Scientist: The starting design is a nanobody against a DUF6916 domain-containing protein from an unclassified Leifsonia.

Target: MSLTAYERWSAANGADLEAVDGAGTRYRIHLASISDQQTDGAWTTFSVEFRAGTDFPAEQNSYDIVGAGIAEPVFVVPLARDAEGLRLEAVFTQDKEQA

Starting binder: QVQLVESGGGLVQAGASLRLSCAASGSTFSFYVLLMGWYRQAPGKQRELVAAINAFSGKTNYADSVKGRFTISRDRAKNMVYLQMNSLKPEDTAVYYCNFIYKASRRIDQSWGQGTQVTVSS

Predicted complex (target, then binder):
Amino acid sequence: MSLTAYERWSAANGADLEAVDGAGTRYRIHLASISDQQTDGAWTTFSVEFRAGTDFPAEQNSYDIVGAGIAEPVFVVPLARDAEGLRLEAVFTQDKEQA
Amino acid sequence: QVQLVESGGGLVQAGASLRLSCAASGSTFSFYVLLMGWYRQAPGKQRELVAAINAFSGKTNYADSVKGRFTISRDRAKNMVYLQMNSLKPEDTAVYYCNFIYKASRRIDQSWGQGTQVTVSS
Repeated sequence: MSLTAYERWSAANGADLEAVDGAGTRYRIHLASISDQQTDGAWTTFSVEFRAGTDFPAEQNSYDIVGAGIAEPVFVVPLARDAEGLRLEAVFTQDKEQA
Repeated sequence: QVQLVESGGGLVQAGASLRLSCAASGSTFSFYVLLMGWYRQAPGKQRELVAAINAFSGKTNYADSVKGRFTISRDRAKNMVYLQMNSLKPEDTAVYYCNFIYKASRRIDQSWGQGTQVTVSS
């Protein structure tokens, strides 16, 4: 039985991962948290927060994220920098039948 | 792509308030908004995040420079996002852009508005 996206990302929670941009540049990121799943109509959603160092770009972009059982493209939105680094968010959504 | 239109900018004195609005629509297709945000760009500077709001949870994030003064909110049913800007300072002068991250068909996409000028005089 294959894992859902939520199960895969939950299993990776707390891991260090690699984000690879379209030019092949690699950035180390940390998966700091994952939200509960929420249902809204025909869709389920969840979001994750990553932490990144000062070298991570401040612009939104798509990255291939790899590590800890993850290997998929993810659209990443930089939020704010705090004492623990740059905060990044990604939001995942799936049709309920494919959750 | 989803079309975004900002409104509410203008010229004001320091200490004043403004409220920005942004509306999204897809012409002939369904779309599902995931994340909404306001960004700003002053001349000669890079575009920076001002505030973001998760469309589902309503969780907000603010740049340190605007915390306590600006409030982001959204209306999910109308696909609108707002930015209430209080206690404006000259350093808030910039073009403000709204940004939606959304899912359409099977892809995640983004759209930007045209920008609305906010000028705060001392």

How does it sit?

Colleague: The structures and effects all come from computation, not experiment. Numbering runs sequentially along each chain, without an antibody scheme. The binder lies across the target's strands. In CDR1, Tyr32 hydrogen-bonds to target Asp40 and rests against target Trp43. In CDR2, Asn54 hydrogen-bonds to target Glu89, and Phe56 covers target Asp40 and Thr45. In CDR3, Ile101 and Ile108 meet target Phe75, while Asn99 hydrogen-bonds to target Gln60. This is our reference until a mutant improves on it.

Scientist: Does Ser57→Thr + Ile101→Thr in the binder favour binding or disfavour it?

Colleague: It strongly favours predicted binding, and becomes the reference. Thr101 keeps isoleucine's contacts with target Phe75 and Val77 and adds a hydrogen bond to target Gln60. Binder Gln110 also gains a bond to that glutamine, while binder Tyr39 loses one. Position 57 only grazes target Gln38 either way. The new bonds may explain the gain, but neither substitution is tested alone.

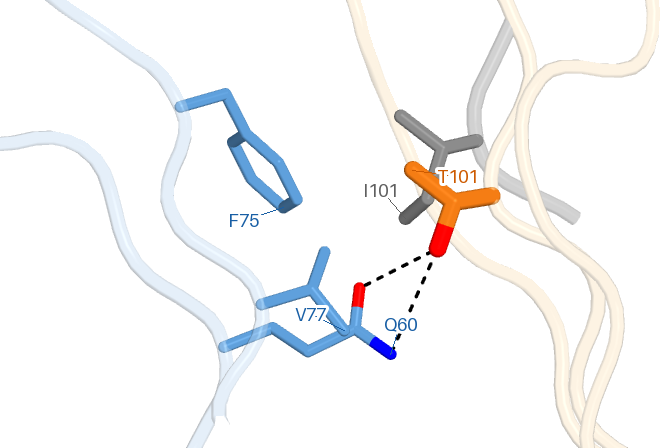
Ile101→Thr beside target Gln60, Phe75 and Val77, with the old side chain gray, the new one orange and target residues blue. Only one of the repeated predictions is pictured each time, with dashes for its possible hydrogen bonds; some don't hold up in repeat predictions, and the text doesn't count them.

Scientist: Would you keep the Thr101→Leu + Gln110→Ser mutant or drop it?

Colleague: Keep it as the new reference; predicted binding improves. Leu101 gives up the hydrogen bond to target Gln60 but still lies against target Phe75 and Val77. The smaller Ser110 retains its position's bond to that glutamine. Leucine plausibly suits the hydrophobic patch while serine serves the polar neighbour, though the credit belongs to the pair.

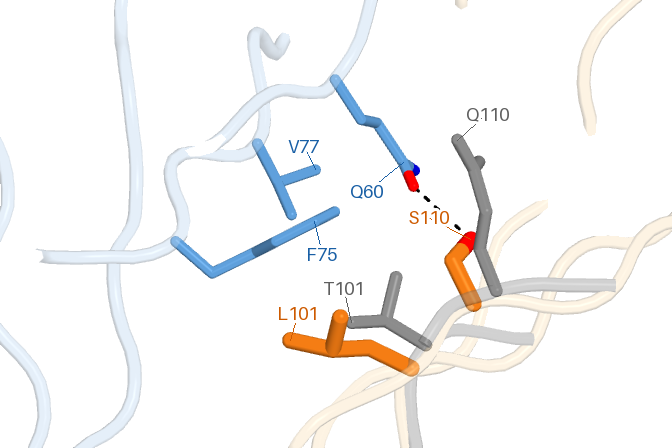
Thr101→Leu + Gln110→Ser with target Gln60, Phe75 and Val77.

Scientist: How does Tyr32→Arg + Lys59→Asn affect recognition of the target?

Colleague: Predicted recognition looks essentially the same, so the reference stays. Arg32 replaces tyrosine's hydrogen bonds to target Asp40 with a salt bridge and still touches target Trp43. Asn59 loses lysine's salt bridge to target Glu49. One charge pair may offset the other, or both substitutions may matter little.

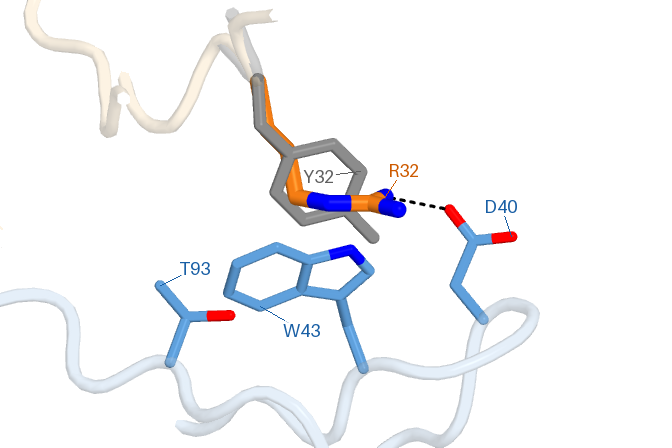
Tyr32→Arg with target Asp40, Trp43 and Thr93.

Scientist: Is binding favoured or disfavoured by Tyr32→Phe + Phe56→His?

Colleague: Disfavoured, in the prediction. Without the hydroxyl, Phe32 makes no hydrogen bonds to target Asp40, and it leaves target Trp43 for Thr45 and Thr93. His56 still meets target Thr45 but loses its contact with target Asp40. Both positions let go of that aspartate, which may be the cost.

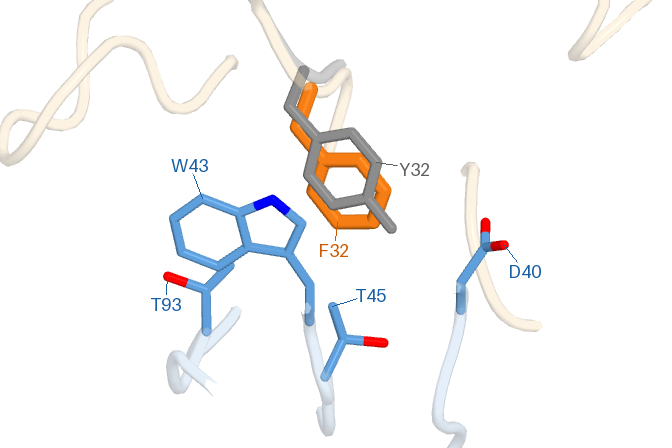
Tyr32→Phe among target Asp40, Trp43, Thr45 and Thr93.

Scientist: Would you keep or drop Thr57→Phe?

Colleague: Keep it; computed binding improves, making this the reference. Threonine scarcely reaches target Gln38, whereas the phenyl ring spreads over target Ser35, Gln38, Thr45 and Phe46. This substitution stands alone, so it earns the credit, probably by covering surface that a short side chain leaves open. The gain comes despite binder Tyr32 losing its bond to the backbone of target Asp40, and binder Leu101 losing touch with target Val77.

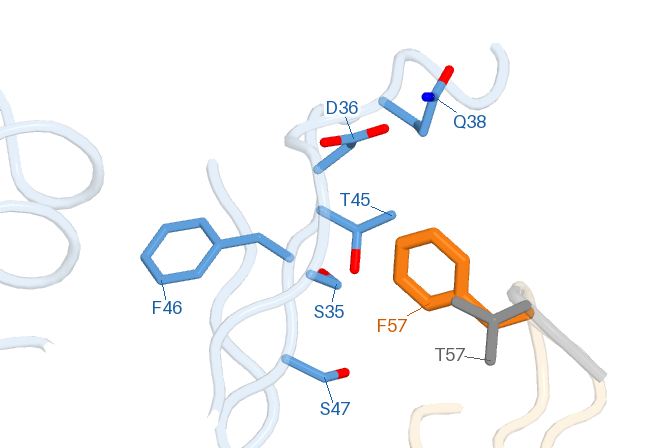
Thr57→Phe beside target Ser35, Gln38, Thr45 and Phe46.

Scientist: Could you help me understand what Asn54→Met + Asn61→His does to recognition?

Colleague: It is predicted to suffer badly. In the reference, Asn54 hydrogen-bonds to target Ser47 and Glu89, while Asn61 touches target Leu79 and bonds to the backbone of target Ala80. The mutant cannot be placed reliably, so its contacts are unknown. Methionine lacks asparagine's amide and histidine is bulkier, so either could upset a close polar fit.

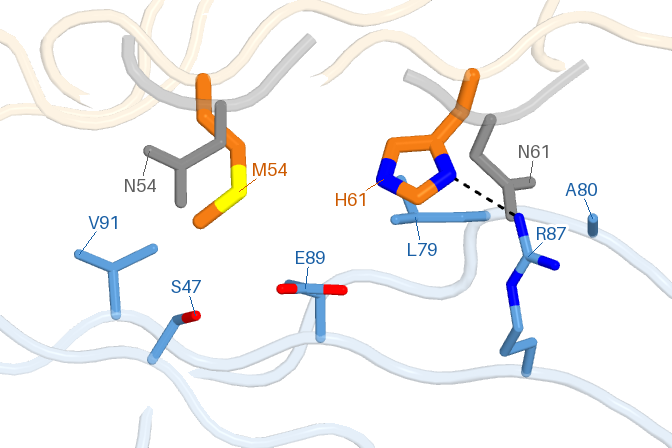
Asn54→Met + Asn61→His with target Ser47, Leu79, Ala80 and Glu89.

Scientist: Does Phe57→Gln + Lys103→Thr favour binding or disfavour it?

Colleague: It heavily disfavours modelled binding. No dependable arrangement of the complex emerges. The substitutions remove both the ring covering target Gln38 and Thr45 and the lysine that leans on target Trp43 and hydrogen-bonds to target Thr93. Threonine may lack the necessary reach, but the two effects cannot be separated.

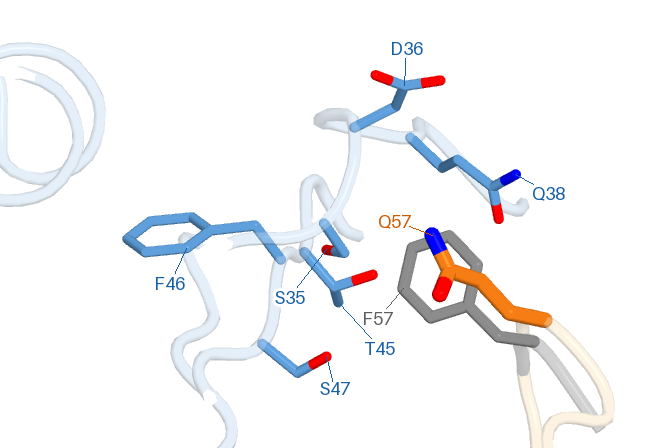
Phe57→Gln near target Ser35, Gln38, Thr45 and Phe46.

Scientist: Is Leu34→Phe + Lys103→Gln one to keep or drop?

Colleague: Drop it; expected binding falls sharply. Leu34 touches target Val91 and Thr93, but Phe34 retains only the valine. Gln103 still hydrogen-bonds to target Thr93, yet loses lysine's bond to that residue's backbone and its contact with target Trp43. Both substitutions appear to loosen the same corner of the interface.

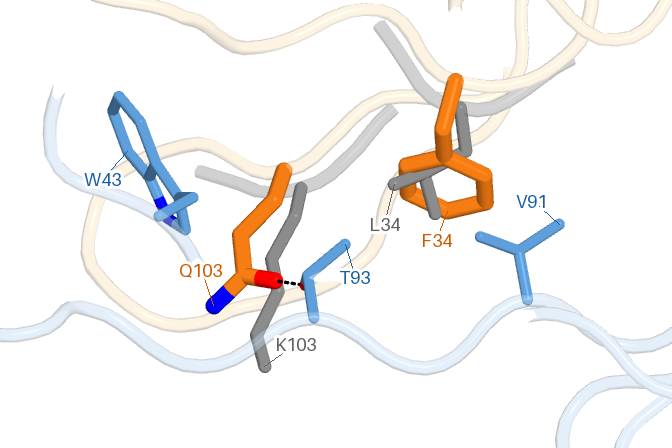
Leu34→Phe + Lys103→Gln with target Trp43, Val91 and Thr93.

Scientist: What happens to recognition with Asn99→Thr?

Colleague: It suffers greatly in the prediction. Asn99 hydrogen-bonds to target Gln60, while Thr99 finds no lasting partner. Binder Tyr39 also loses its bond to that glutamine, and binder Tyr32 and Asn61 lose theirs to target Asp40 and Ala80, respectively. Such scattered losses from one substitution suggest that the asparagine helps seat the whole binder.

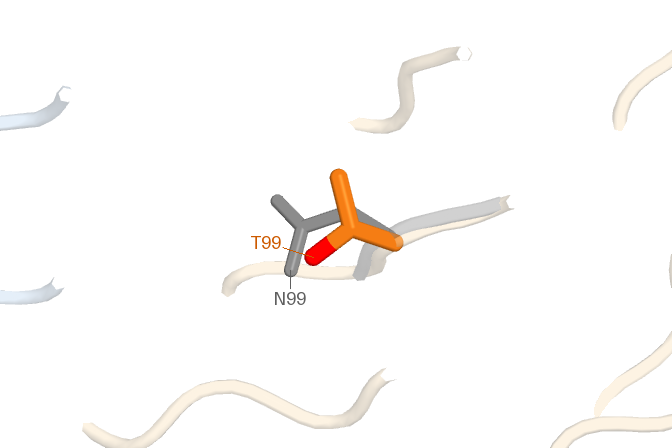
Asn99→Thr, with the reference binder superimposed on the mutant's pose.

Scientist: Does Phe57→Leu + Asn61→Arg work for binding or against it?

Colleague: Strongly against it, as modelled. The binder adopts a different pose, with Leu57 making none of the ring's contacts. Position 61 leaves target Leu79 and Ala80, and the arginine instead meets target Trp43 and forms salt bridges with target Asp95 and Glu97. Those charge pairs apparently cannot make up for the original fit.

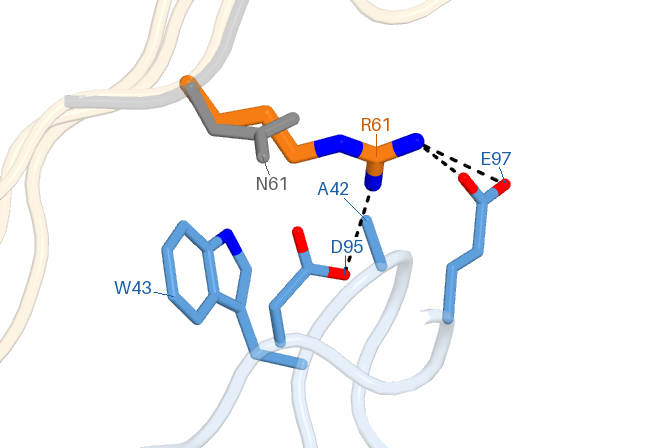
Asn61→Arg with target Trp43, Asp95 and Glu97, the reference binder superimposed on the mutant's pose.

Scientist: Would you keep Phe57→Asp + Ser110→His or drop it?

Colleague: Drop it; predicted binding is much weaker. Its placement is too uncertain to read contacts from. Aspartate swaps a broad ring for a small charged group that is costly to bury, and histidine may not fit where Ser110 bonds to target Gln60. Either could contribute.

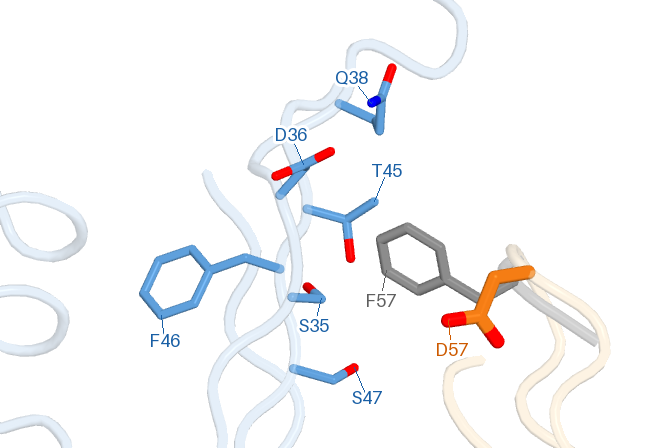
Phe57→Asp, overlaid on the reference pose, near target Ser35, Gln38, Thr45 and Phe46.

Scientist: I wonder how Tyr32→Trp + Ala52→Ser affects recognition.

Colleague: Computed recognition declines steeply. Trp32 keeps contact with target Trp43 but loses target Asp40, hydrogen bond included, and target Thr93. Position 52 only brushes target Leu79 before and after. That points toward the larger ring fitting poorly, although the serine cannot be cleared.

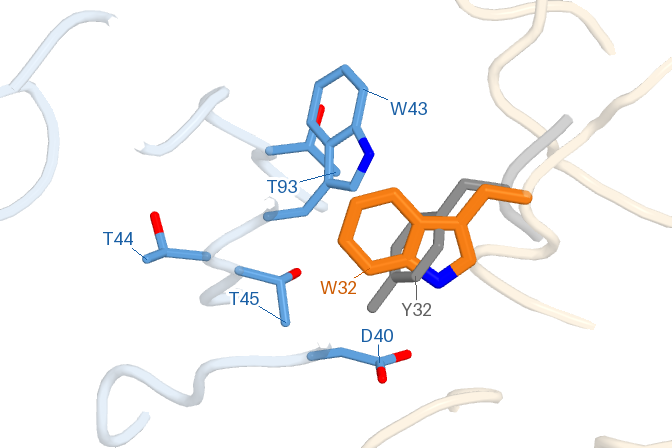
Tyr32→Trp among target Asp40, Trp43, Thr45 and Thr93.

Scientist: Does Phe56→Tyr + Ile108→Val favour or disfavour binding?

Colleague: It greatly disfavours predicted binding. In the reference, Phe56 rests against target Gln38, Asp40 and Thr45, and Ile108 against target Phe75. The mutant has no trustworthy pose, so contacts cannot explain the result. The added hydroxyl might lack room, or valine might fall short.

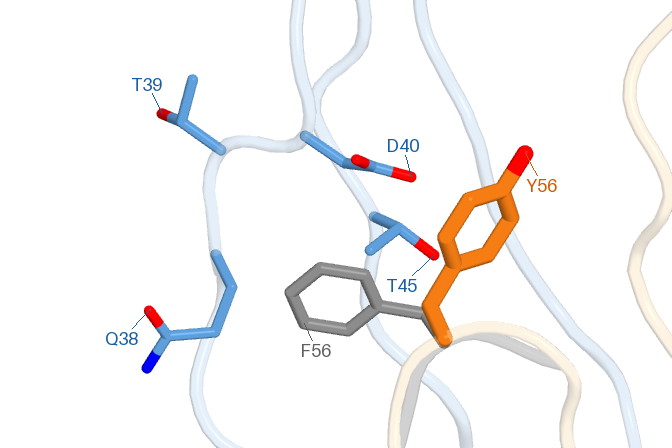
Phe56→Tyr, overlaid on the reference pose, beside target Gln38, Thr39, Asp40 and Thr45.

Scientist: And Leu101→Trp + Ser110→Thr, keep or drop?

Colleague: Drop it; modelled binding suffers. Leu101 touches target Phe75, and Trp101 extends to target Gln60 and Val77 as well. However, Thr110 loses serine's hydrogen bond to that glutamine. The extra coverage may not repay the lost bond, or the large ring may crowd the site.

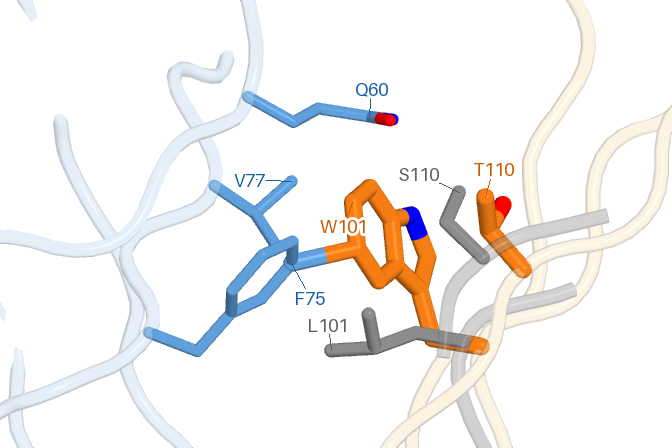
Leu101→Trp + Ser110→Thr with target Gln60, Phe75 and Val77.

Scientist: How well is the target recognised with Leu35→Phe + Phe57→Ser?

Colleague: Much less well, the prediction says. Phe35 keeps leucine's contact with target Val77 and adds target Leu79 and Glu89, but Ser57 merely skims target Gln38. Uncovering the patch beneath Phe57 is a likely cost, though the added bulk at binder position 35 could also hurt.

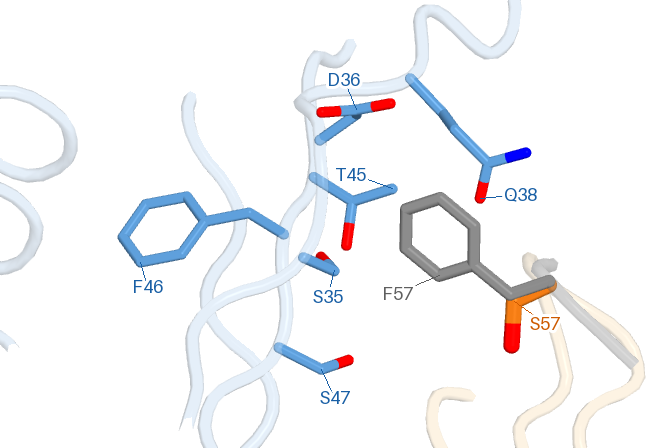
Phe57→Ser near target Ser35, Gln38, Thr45 and Phe46.

Scientist: Does Asn54→His + Phe57→Gln favour binding or disfavour it?

Colleague: It disfavours computed binding by a wide margin. His54 keeps the hydrogen bond to target Glu89 but loses the one to target Ser47. Of the ring's former partners, Gln57 retains only target Gln38. Binder Lys59 also loses its salt bridge to target Glu49, suggesting that CDR2 sits less snugly overall.

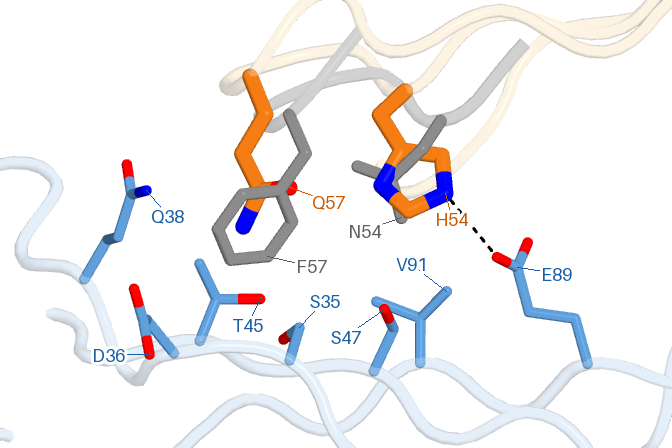
Asn54→His + Phe57→Gln with target Gln38, Thr45, Ser47 and Glu89.

Scientist: Which design comes out best overall?

Colleague: The one carrying Ser57→Phe + Ile101→Leu + Gln110→Ser relative to the start. Its predicted binding is much better, and its interface is modelled with confidence.

Final binder: QVQLVESGGGLVQAGASLRLSCAASGSTFSFYVLLMGWYRQAPGKQRELVAAINAFFGKTNYADSVKGRFTISRDRAKNMVYLQMNSLKPEDTAVYYCNFLYKASRRIDSSWGQGTQVTVSS

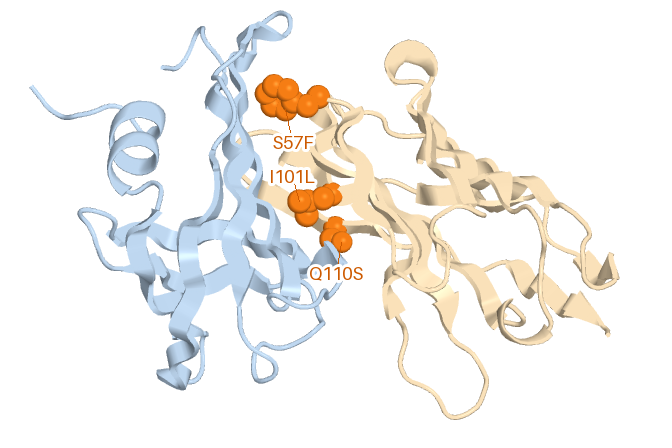
The final complex, with the target pale blue, the binder pale orange and the side chains that differ from the start as orange spheres.

Scientist: So what does this target want from a binder?

Colleague: The clearest predicted preferences are phenylalanine at binder position 57, covering the surface around target Gln38 and Thr45, and asparagine at 99, bonding to target Gln60. Each rests on a single substitution.

From paired substitutions, the predictions favour a medium hydrophobic side chain at 101 against target Phe75, together with a small hydrogen-bonding serine at 110. They also favour a polar partner for target Asp40 at 32, with tyrosine retained and arginine apparently tolerated. Less certainly, they support keeping the binder's compact amides Asn54 and Asn61, its nonpolar Leu34, Phe56 and Ile108, and the long Lys103 reaching target Trp43 and Thr93.

They argue against giving up the ring at 57, removing bonds to target Asp40 without replacement, or adding bulk simply to touch more surface. Even conservative swaps can be costly here, and new contacts or salt bridges offer little predicted benefit when the existing fit is lost.